Engineer: This site on a bacterial TIR domain-containing protein mixes exposed aromatic rings with charged loops and the edge of a strand. How does a 66-residue minibinder cover the greasy patches while satisfying the polar groups between them?

The target is MKEIFEQGEFSEYRINNLQKSRGVINESFAFFEEKVPVFISHKHDDLDDLKGIIGFLEKNFNVIAYIDSRDLSMPKITSGETAEKIKDRIKKCKRFILLATDGAVESKWCNWELGFADAIKGKKAVLFPMKEKGSNYKGNEYMEIYSYITYFDGREEYDSGKKVEAGYYVMTKSKDKKSIIPLSSWLKE

The starting binder is QSLLSAAGRARLAGIMSAEDLKLYEEMARLQMQGNRDEFMRRYDALSPEEQRQFEEYYTVLMEEFQ

Here is the predicted structure of the unmutated complex.
Amino acid sequence: MKEIFEQGEFSEYRINNLQKSRGVINESFAFFEEKVPVFISHKHDDLDDLKGIIGFLEKNFNVIAYIDSRDLSMPKITSGETAEKIKDRIKKCKRFILLATDGAVESKWCNWELGFADAIKGKKAVLFPMKEKGSNYKGNEYMEIYSYITYFDGREEYDSGKKVEAGYYVMTKSKDKKSIIPLSSWLKE
Amino acid sequence: QSLLSAAGRARLAGIMSAEDLKLYEEMARLQMQGNRDEFMRRYDALSPEEQRQFEEYYTVLMEEFQ
Repeated sequence: MKEIFEQGEFSEYRINNLQKSRGVINESFAFFEEKVPVFISHKHDDLDDLKGIIGFLEKNFNVIAYIDSRDLSMPKITSGETAEKIKDRIKKCKRFILLATDGAVESKWCNWELGFADAIKGKKAVLFPMKEKGSNYKGNEYMEIYSYITYFDGREEYDSGKKVEAGYYVMTKSKDKKSIIPLSSWLKE
Repeated sequence: QSLLSAAGRARLAGIMSAEDLKLYEEMARLQMQGNRDEFMRRYDALSPEEQRQFEEYYTVLMEEFQ
């Protein structure tokens, strides 16, 4: 099991730019063709890894990612962005993901967005944990509170002895209990 | 090893063949692994009725993860 991803791990999926507006949301209901609108909270310094996980999620999991418009490659942050507009975008997306680097978990703004998303989305808000290679991760307490994306390589088993299929999962910890669902299923329920 | 529980497999056995269940299970594994390209190739090759059957399979699978 890879509980925490590493920065740069998704570089082969990195999209080239964010200049297309990812602050505007459209929704539709086509079962397996329908893109899942996901708000991705991130720290500004994490733009390379953000581009990586956007590319990964859009290619492999049929996501359409929406982000804070302040990071759409503008020369400066516009004065028009408000907490109310951010709340509206989070509300309209079906899922919320925090790109949970050390910097993001220490960010007051990312924590505000996560707290809001947790309150209104519950189980539909998760972390994408990511650490610098060779470092200690600073977000471990968050992974005890919030659900998070992880990867199983097919070498793990449920308590029953049934094999955990290789793939990406959403993990939820609750005291001495762990539960997982496939990321593909979490995006659809 | 089967993705569905014995109960899930029994529920669907009256609706779709064992051969179809095996195909849909392989497709669900592709989704879990993030292999969307191969998943869509197989899904698009299904008839409309088979696509509805896979939807039903997938719904049962998702319920078992609840």

Analyst: Every structure and effect here comes from computational prediction, not measurement. The binder's third and fourth helices cover target Phe31 and Phe32, while its N-terminus and second helix meet the loop from target Lys162 to Glu165.

Engineer: Take R36L. Binder Arg36, in helix 3, hydrogen-bonds to the backbone of target Phe32 and rests against Asn60 and Asn62.

Analyst: It is predicted to be roughly neutral, so the parent sequence stays. Leucine lies against target Lys59, Asn60 and Asn62, perhaps offsetting the lost hydrogen bond with packing.

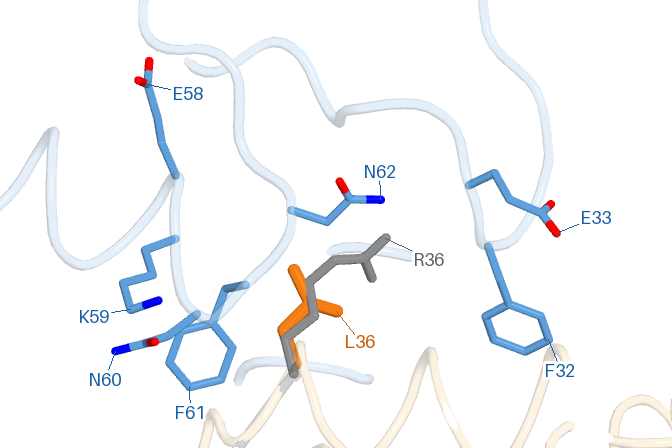
R36L near target Phe32, Lys59, Asn60 and Asn62, with the old side chain gray, the new one orange and the target blue. These views use one predicted model apiece and draw its polar contacts as dashes; some don't hold up in repeat predictions, and the text doesn't count them.

Engineer: What about D37I+F65L? Binder Asp37 forms a salt bridge with target Lys59, and Phe65, in helix 4, covers target Ile181 and Pro182.

Analyst: Predicted affinity decreases, with no reliable binding geometry. Losing the charge pair or the ring could be responsible.

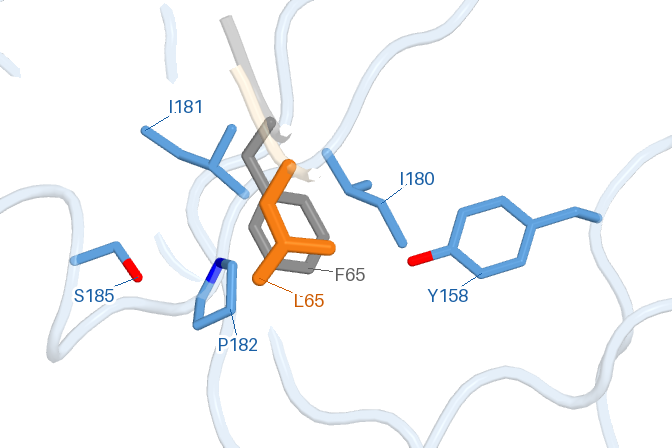
F65L beside target Ile181 and Pro182.

Engineer: And E55K, where the binder's helix 4 glutamate leans on target Phe31?

Analyst: That is predicted to be strongly deleterious, and the complex becomes uncertain. Charge reversal may disturb the binder itself, but the contacts don't explain it.

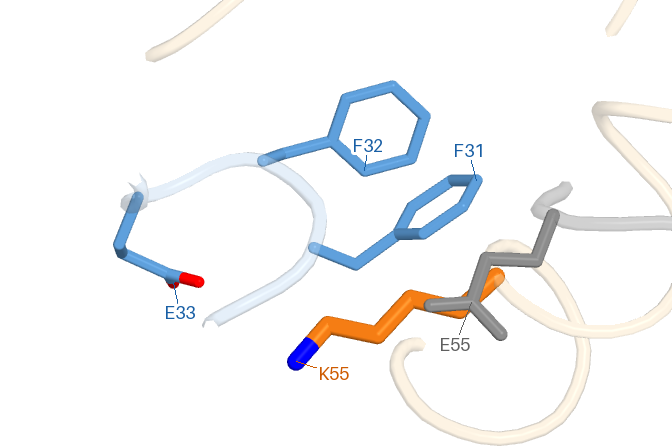
E55K overlaid on the parent complex, near target Phe31, Phe32 and Glu33.

Engineer: L3I alters the N-terminal loop, where binder Leu3 touches target Glu165 and makes a backbone hydrogen bond to Lys162.

Analyst: Predicted affinity increases, and this becomes the parent sequence. Isoleucine keeps both interactions, while binder Gln1 loses a hydrogen bond to the target Lys163 backbone. Beta branching might steady the loop; the contacts show no gain.

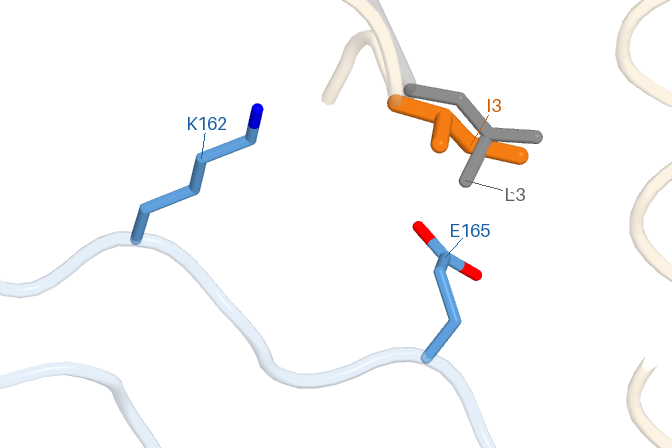
L3I beside target Lys162 and Glu165.

Engineer: Then I3R, replacing that isoleucine next to target Lys162 and Glu165?

Analyst: Predicted affinity decreases sharply, leaving no dependable pose. Arginine could in principle pair with the glutamate, but the lysine may repel it, and the loop may need a compact hydrophobe.

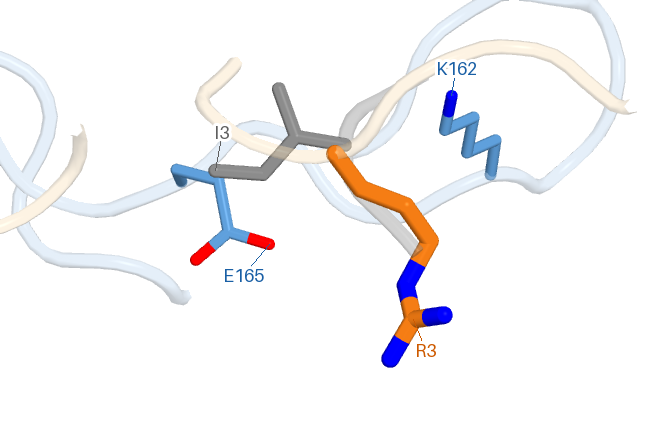
I3R overlaid on the parent complex, by target Lys162 and Glu165.

Engineer: Consider Q31I+E55F. Binder Gln31, in helix 2, grazes target Phe32, Phe61 and Ser184; Glu55 now contacts both target Phe31 and Phe32.

Analyst: The pair is predicted to be highly deleterious, with no trustworthy placement. Glu55's removal is a suspect, given the lysine variant, but isoleucine could also contribute.

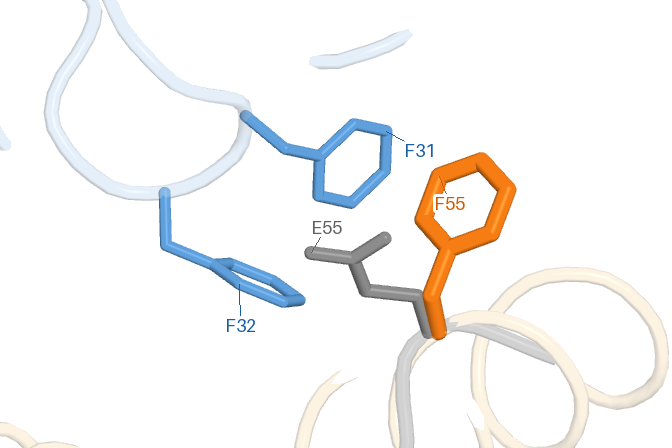
E55F overlaid on the parent complex, facing target Phe31 and Phe32.

Engineer: How does Q33R fare? Binder Gln33 just brushes target Phe61, Ala166, Gly167 and Tyr168.

Analyst: It is predicted to be beneficial and joins the parent sequence. Arginine makes only light contact, but now reaches target Glu165, suggesting electrostatic attraction. Binder Gln1 regains its hydrogen bond, while Glu55 leaves target Phe32.

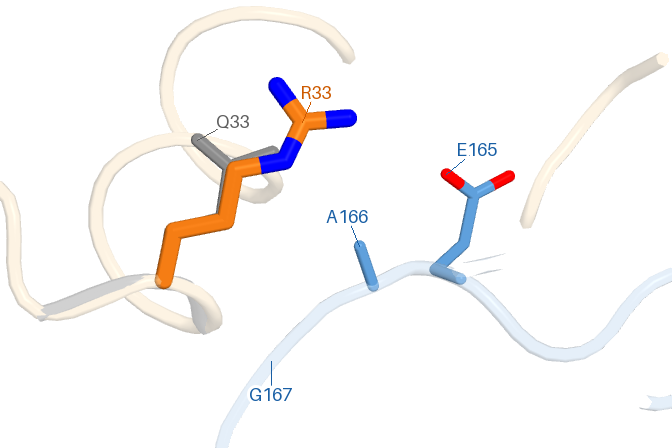
Q33R near target Glu165, Ala166 and Gly167.

Engineer: What does F65L do alone, replacing the ring over target Ile181 and Pro182?

Analyst: Predicted affinity decreases. Leucine retains target Pro182 but misses Ile181, so it is probably too small for the patch. Binder Gln1 and Ser2 also lose their hydrogen bonds to the target's lysine loop.

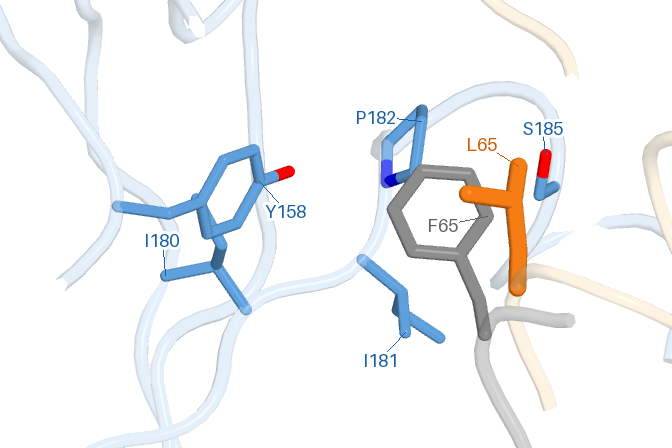
F65L next to target Ile180, Ile181 and Pro182.

Engineer: G34Q sits in the turn between binder helices 2 and 3, where glycine skims target Asn60 and Phe61.

Analyst: A large decrease in affinity is predicted, and the binder's position is unresolved. The turn may require backbone angles that favor glycine, or lack room for a side chain.

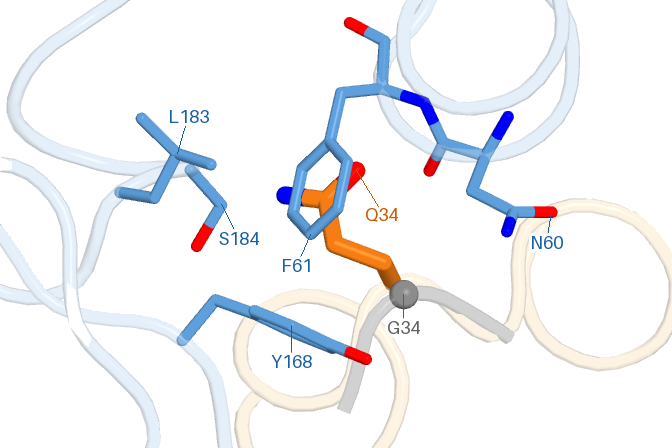
G34Q overlaid on the parent complex, near target Asn60, Phe61 and Tyr168.

Engineer: What of R36L on the current parent sequence? Arginine still bonds to the target Phe32 backbone and touches Asn60 and Asn62.

Analyst: Here it is predicted to be deleterious. Leucine keeps the asparagine contacts, and binder Arg33 gains a salt bridge to target Glu165. However, binder Glu55 leaves target Phe31 and Tyr58 loses its bond to the target Ser184 backbone. Those losses, with arginine's hydrogen bond, may outweigh the gain.

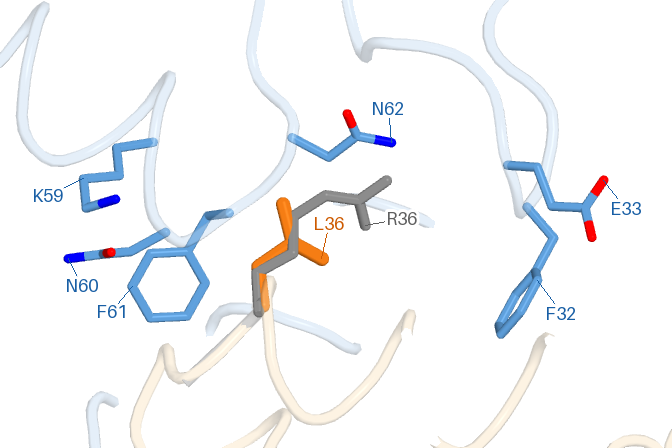
R36L among target Phe32, Asn60 and Asn62.

Engineer: F39A+Y43W changes two aromatics in binder helix 3, both resting on target Phe32.

Analyst: Predicted affinity decreases steeply, and no convincing complex emerges. Alanine may leave a cavity, or tryptophan may crowd the cluster; their effects can't be separated.

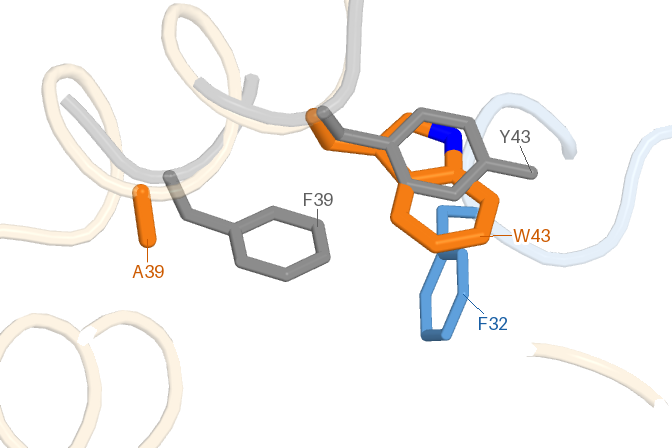
F39A+Y43W overlaid on the parent complex, around target Phe32.

Engineer: And Q31L+R36L? Binder Gln31 now lies against target Phe32, and Arg36 holds that residue's backbone, beside Asn60 and Asn62.

Analyst: Together they are predicted to be beneficial, and both enter the parent sequence. Leu36 contacts target Phe32 and both asparagines, while Leu31 lightly meets target Phe31, Phe32, Phe61 and Ser184. Binder Arg33 pairs with target Glu165, and binder Asp44 no longer sits near the like-charged target Glu33, though binder Phe54 and Tyr58 leave target Phe32. Since R36L alone lowers predicted affinity on the same background, the gain seems to need Leu31, perhaps through a shared hydrophobic surface.

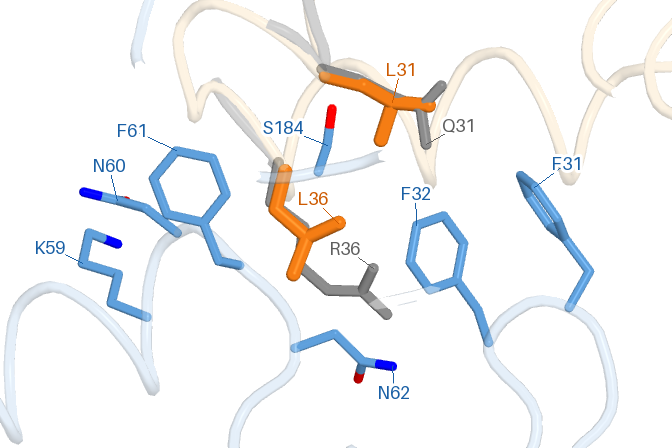
Q31L+R36L around target Phe31, Phe32, Asn60 and Phe61.

Engineer: G34Y+F65M replaces the glycine by target Asn60 and Phe61, and the ring on target Ile181 and Pro182.

Analyst: This variant is predicted to be severely deleterious, without a credible pose. Tyrosine could strain the turn, and methionine lacks a flat face; either might be the cause.

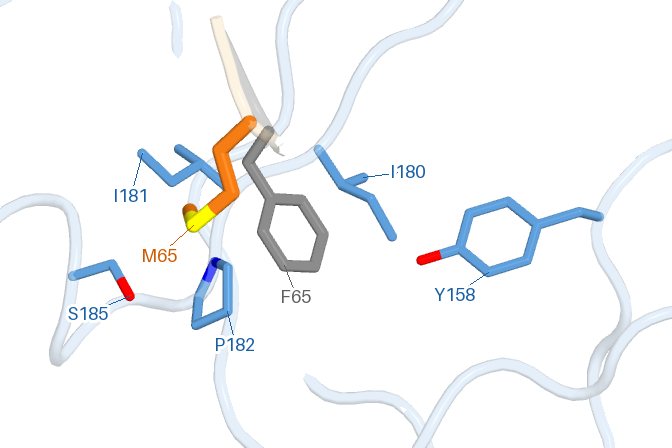
F65M overlaid on the parent complex, by target Ile181 and Pro182.

Engineer: How about R33D+F65W? Binder Arg33 pairs with target Glu165 and touches Ala166, while Phe65 covers target Ile181 and Pro182.

Analyst: Predicted affinity decreases greatly, and the docking is uncertain. Aspartate would face a like charge, and tryptophan may be too bulky, but neither is isolated.

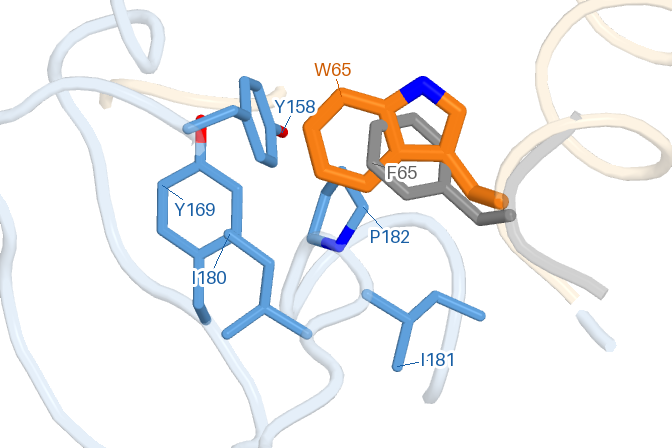
F65W overlaid on the parent complex, near target Tyr158, Ile181 and Pro182.

Engineer: R33Q puts glutamine back in place of that arginine on target Glu165 and Ala166.

Analyst: The reversion is predicted to be deleterious. Glutamine only skims target Phe61 and Ala166 through Tyr168, with no salt bridge, which supports a role for the positive charge.

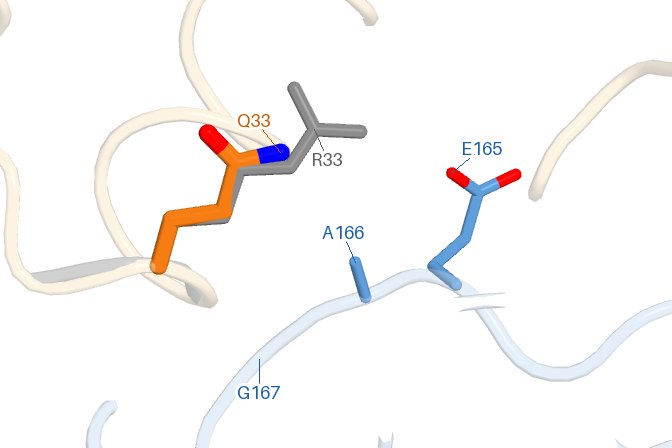
R33Q beside target Glu165, Ala166 and Gly167.

Engineer: Take M32I+G34P. Binder Met32 contacts target Glu165 and Pro182 and shares a backbone hydrogen bond with Tyr168; Gly34 lies near target Asn60 and Phe61.

Analyst: Predicted affinity decreases drastically, with no settled arrangement. Proline could distort the turn, while branched isoleucine might disturb the adjacent backbone pairing.

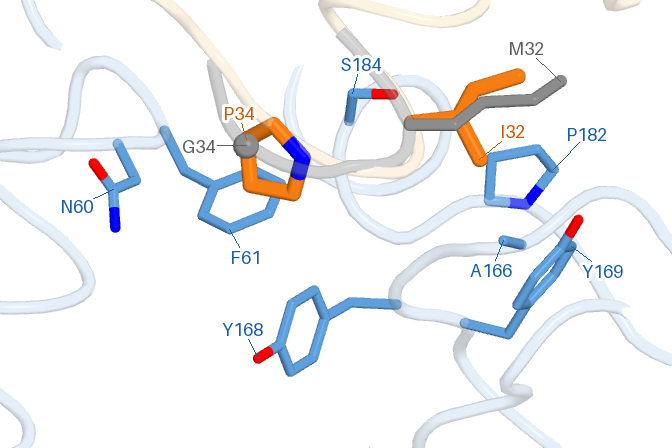
M32I+G34P overlaid on the parent complex, near target Phe61, Tyr168 and Pro182.

Engineer: And G34Y alone, at that glycine's glancing contact with target Asn60 and Phe61?

Analyst: It too is predicted to be strongly deleterious, and the pose is unreliable. Glutamine and tyrosine behave alike despite different chemistry, pointing to space or backbone geometry.

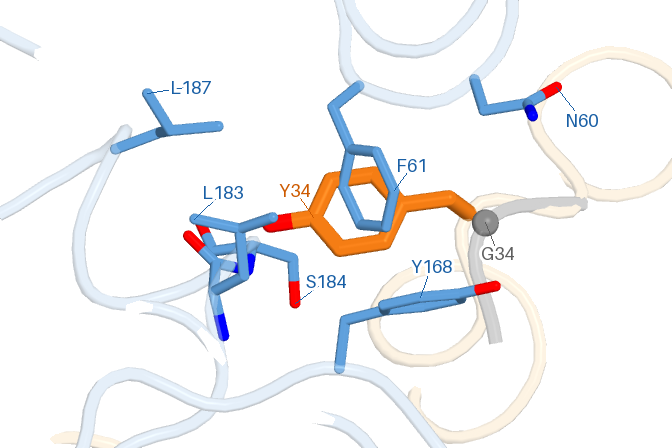
G34Y overlaid on the parent complex, near target Asn60, Phe61 and Tyr168.

Engineer: Which design comes out best overall?

Analyst: The one carrying L3I+Q31L+Q33R+R36L, with a confidently modelled interface and predicted affinity far above the start.

Its sequence is QSILSAAGRARLAGIMSAEDLKLYEEMARLLMRGNLDEFMRRYDALSPEEQRQFEEYYTVLMEEFQ

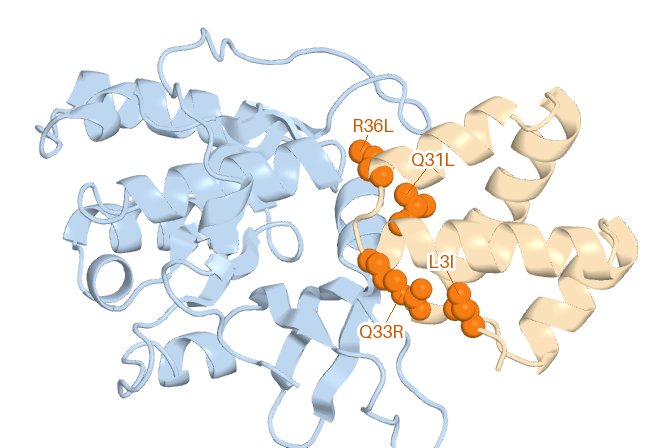
The whole final complex, with the target pale blue, the binder pale orange and the substituted side chains as orange spheres.

Engineer: So what does this target want from a binder?

Analyst: The predictions favor a hydrophobic cover for target Phe31 and Phe32, supplied by binder Leu36, Phe39, Met40, Tyr43, Phe54 and Tyr58, with Leu31 accompanying Leu36. They favor isoleucine at binder position 3, arginine at 33 facing target Glu165, and phenylalanine at 65 over target Ile181 and Pro182.

The best model also retains binder Arg29 paired with target Glu165, Asp37 with target Lys59, and hydrogen bonds from the N-terminus to the lysine loop, Met32 to target Tyr168 and Tyr58 to target Ser185, though their individual contributions are untested.

The predictions argue against replacing binder Gly34, putting arginine at 3 or lysine at 55, removing the positive charge at 33, shrinking Phe65 to leucine, or introducing Leu36 on its own.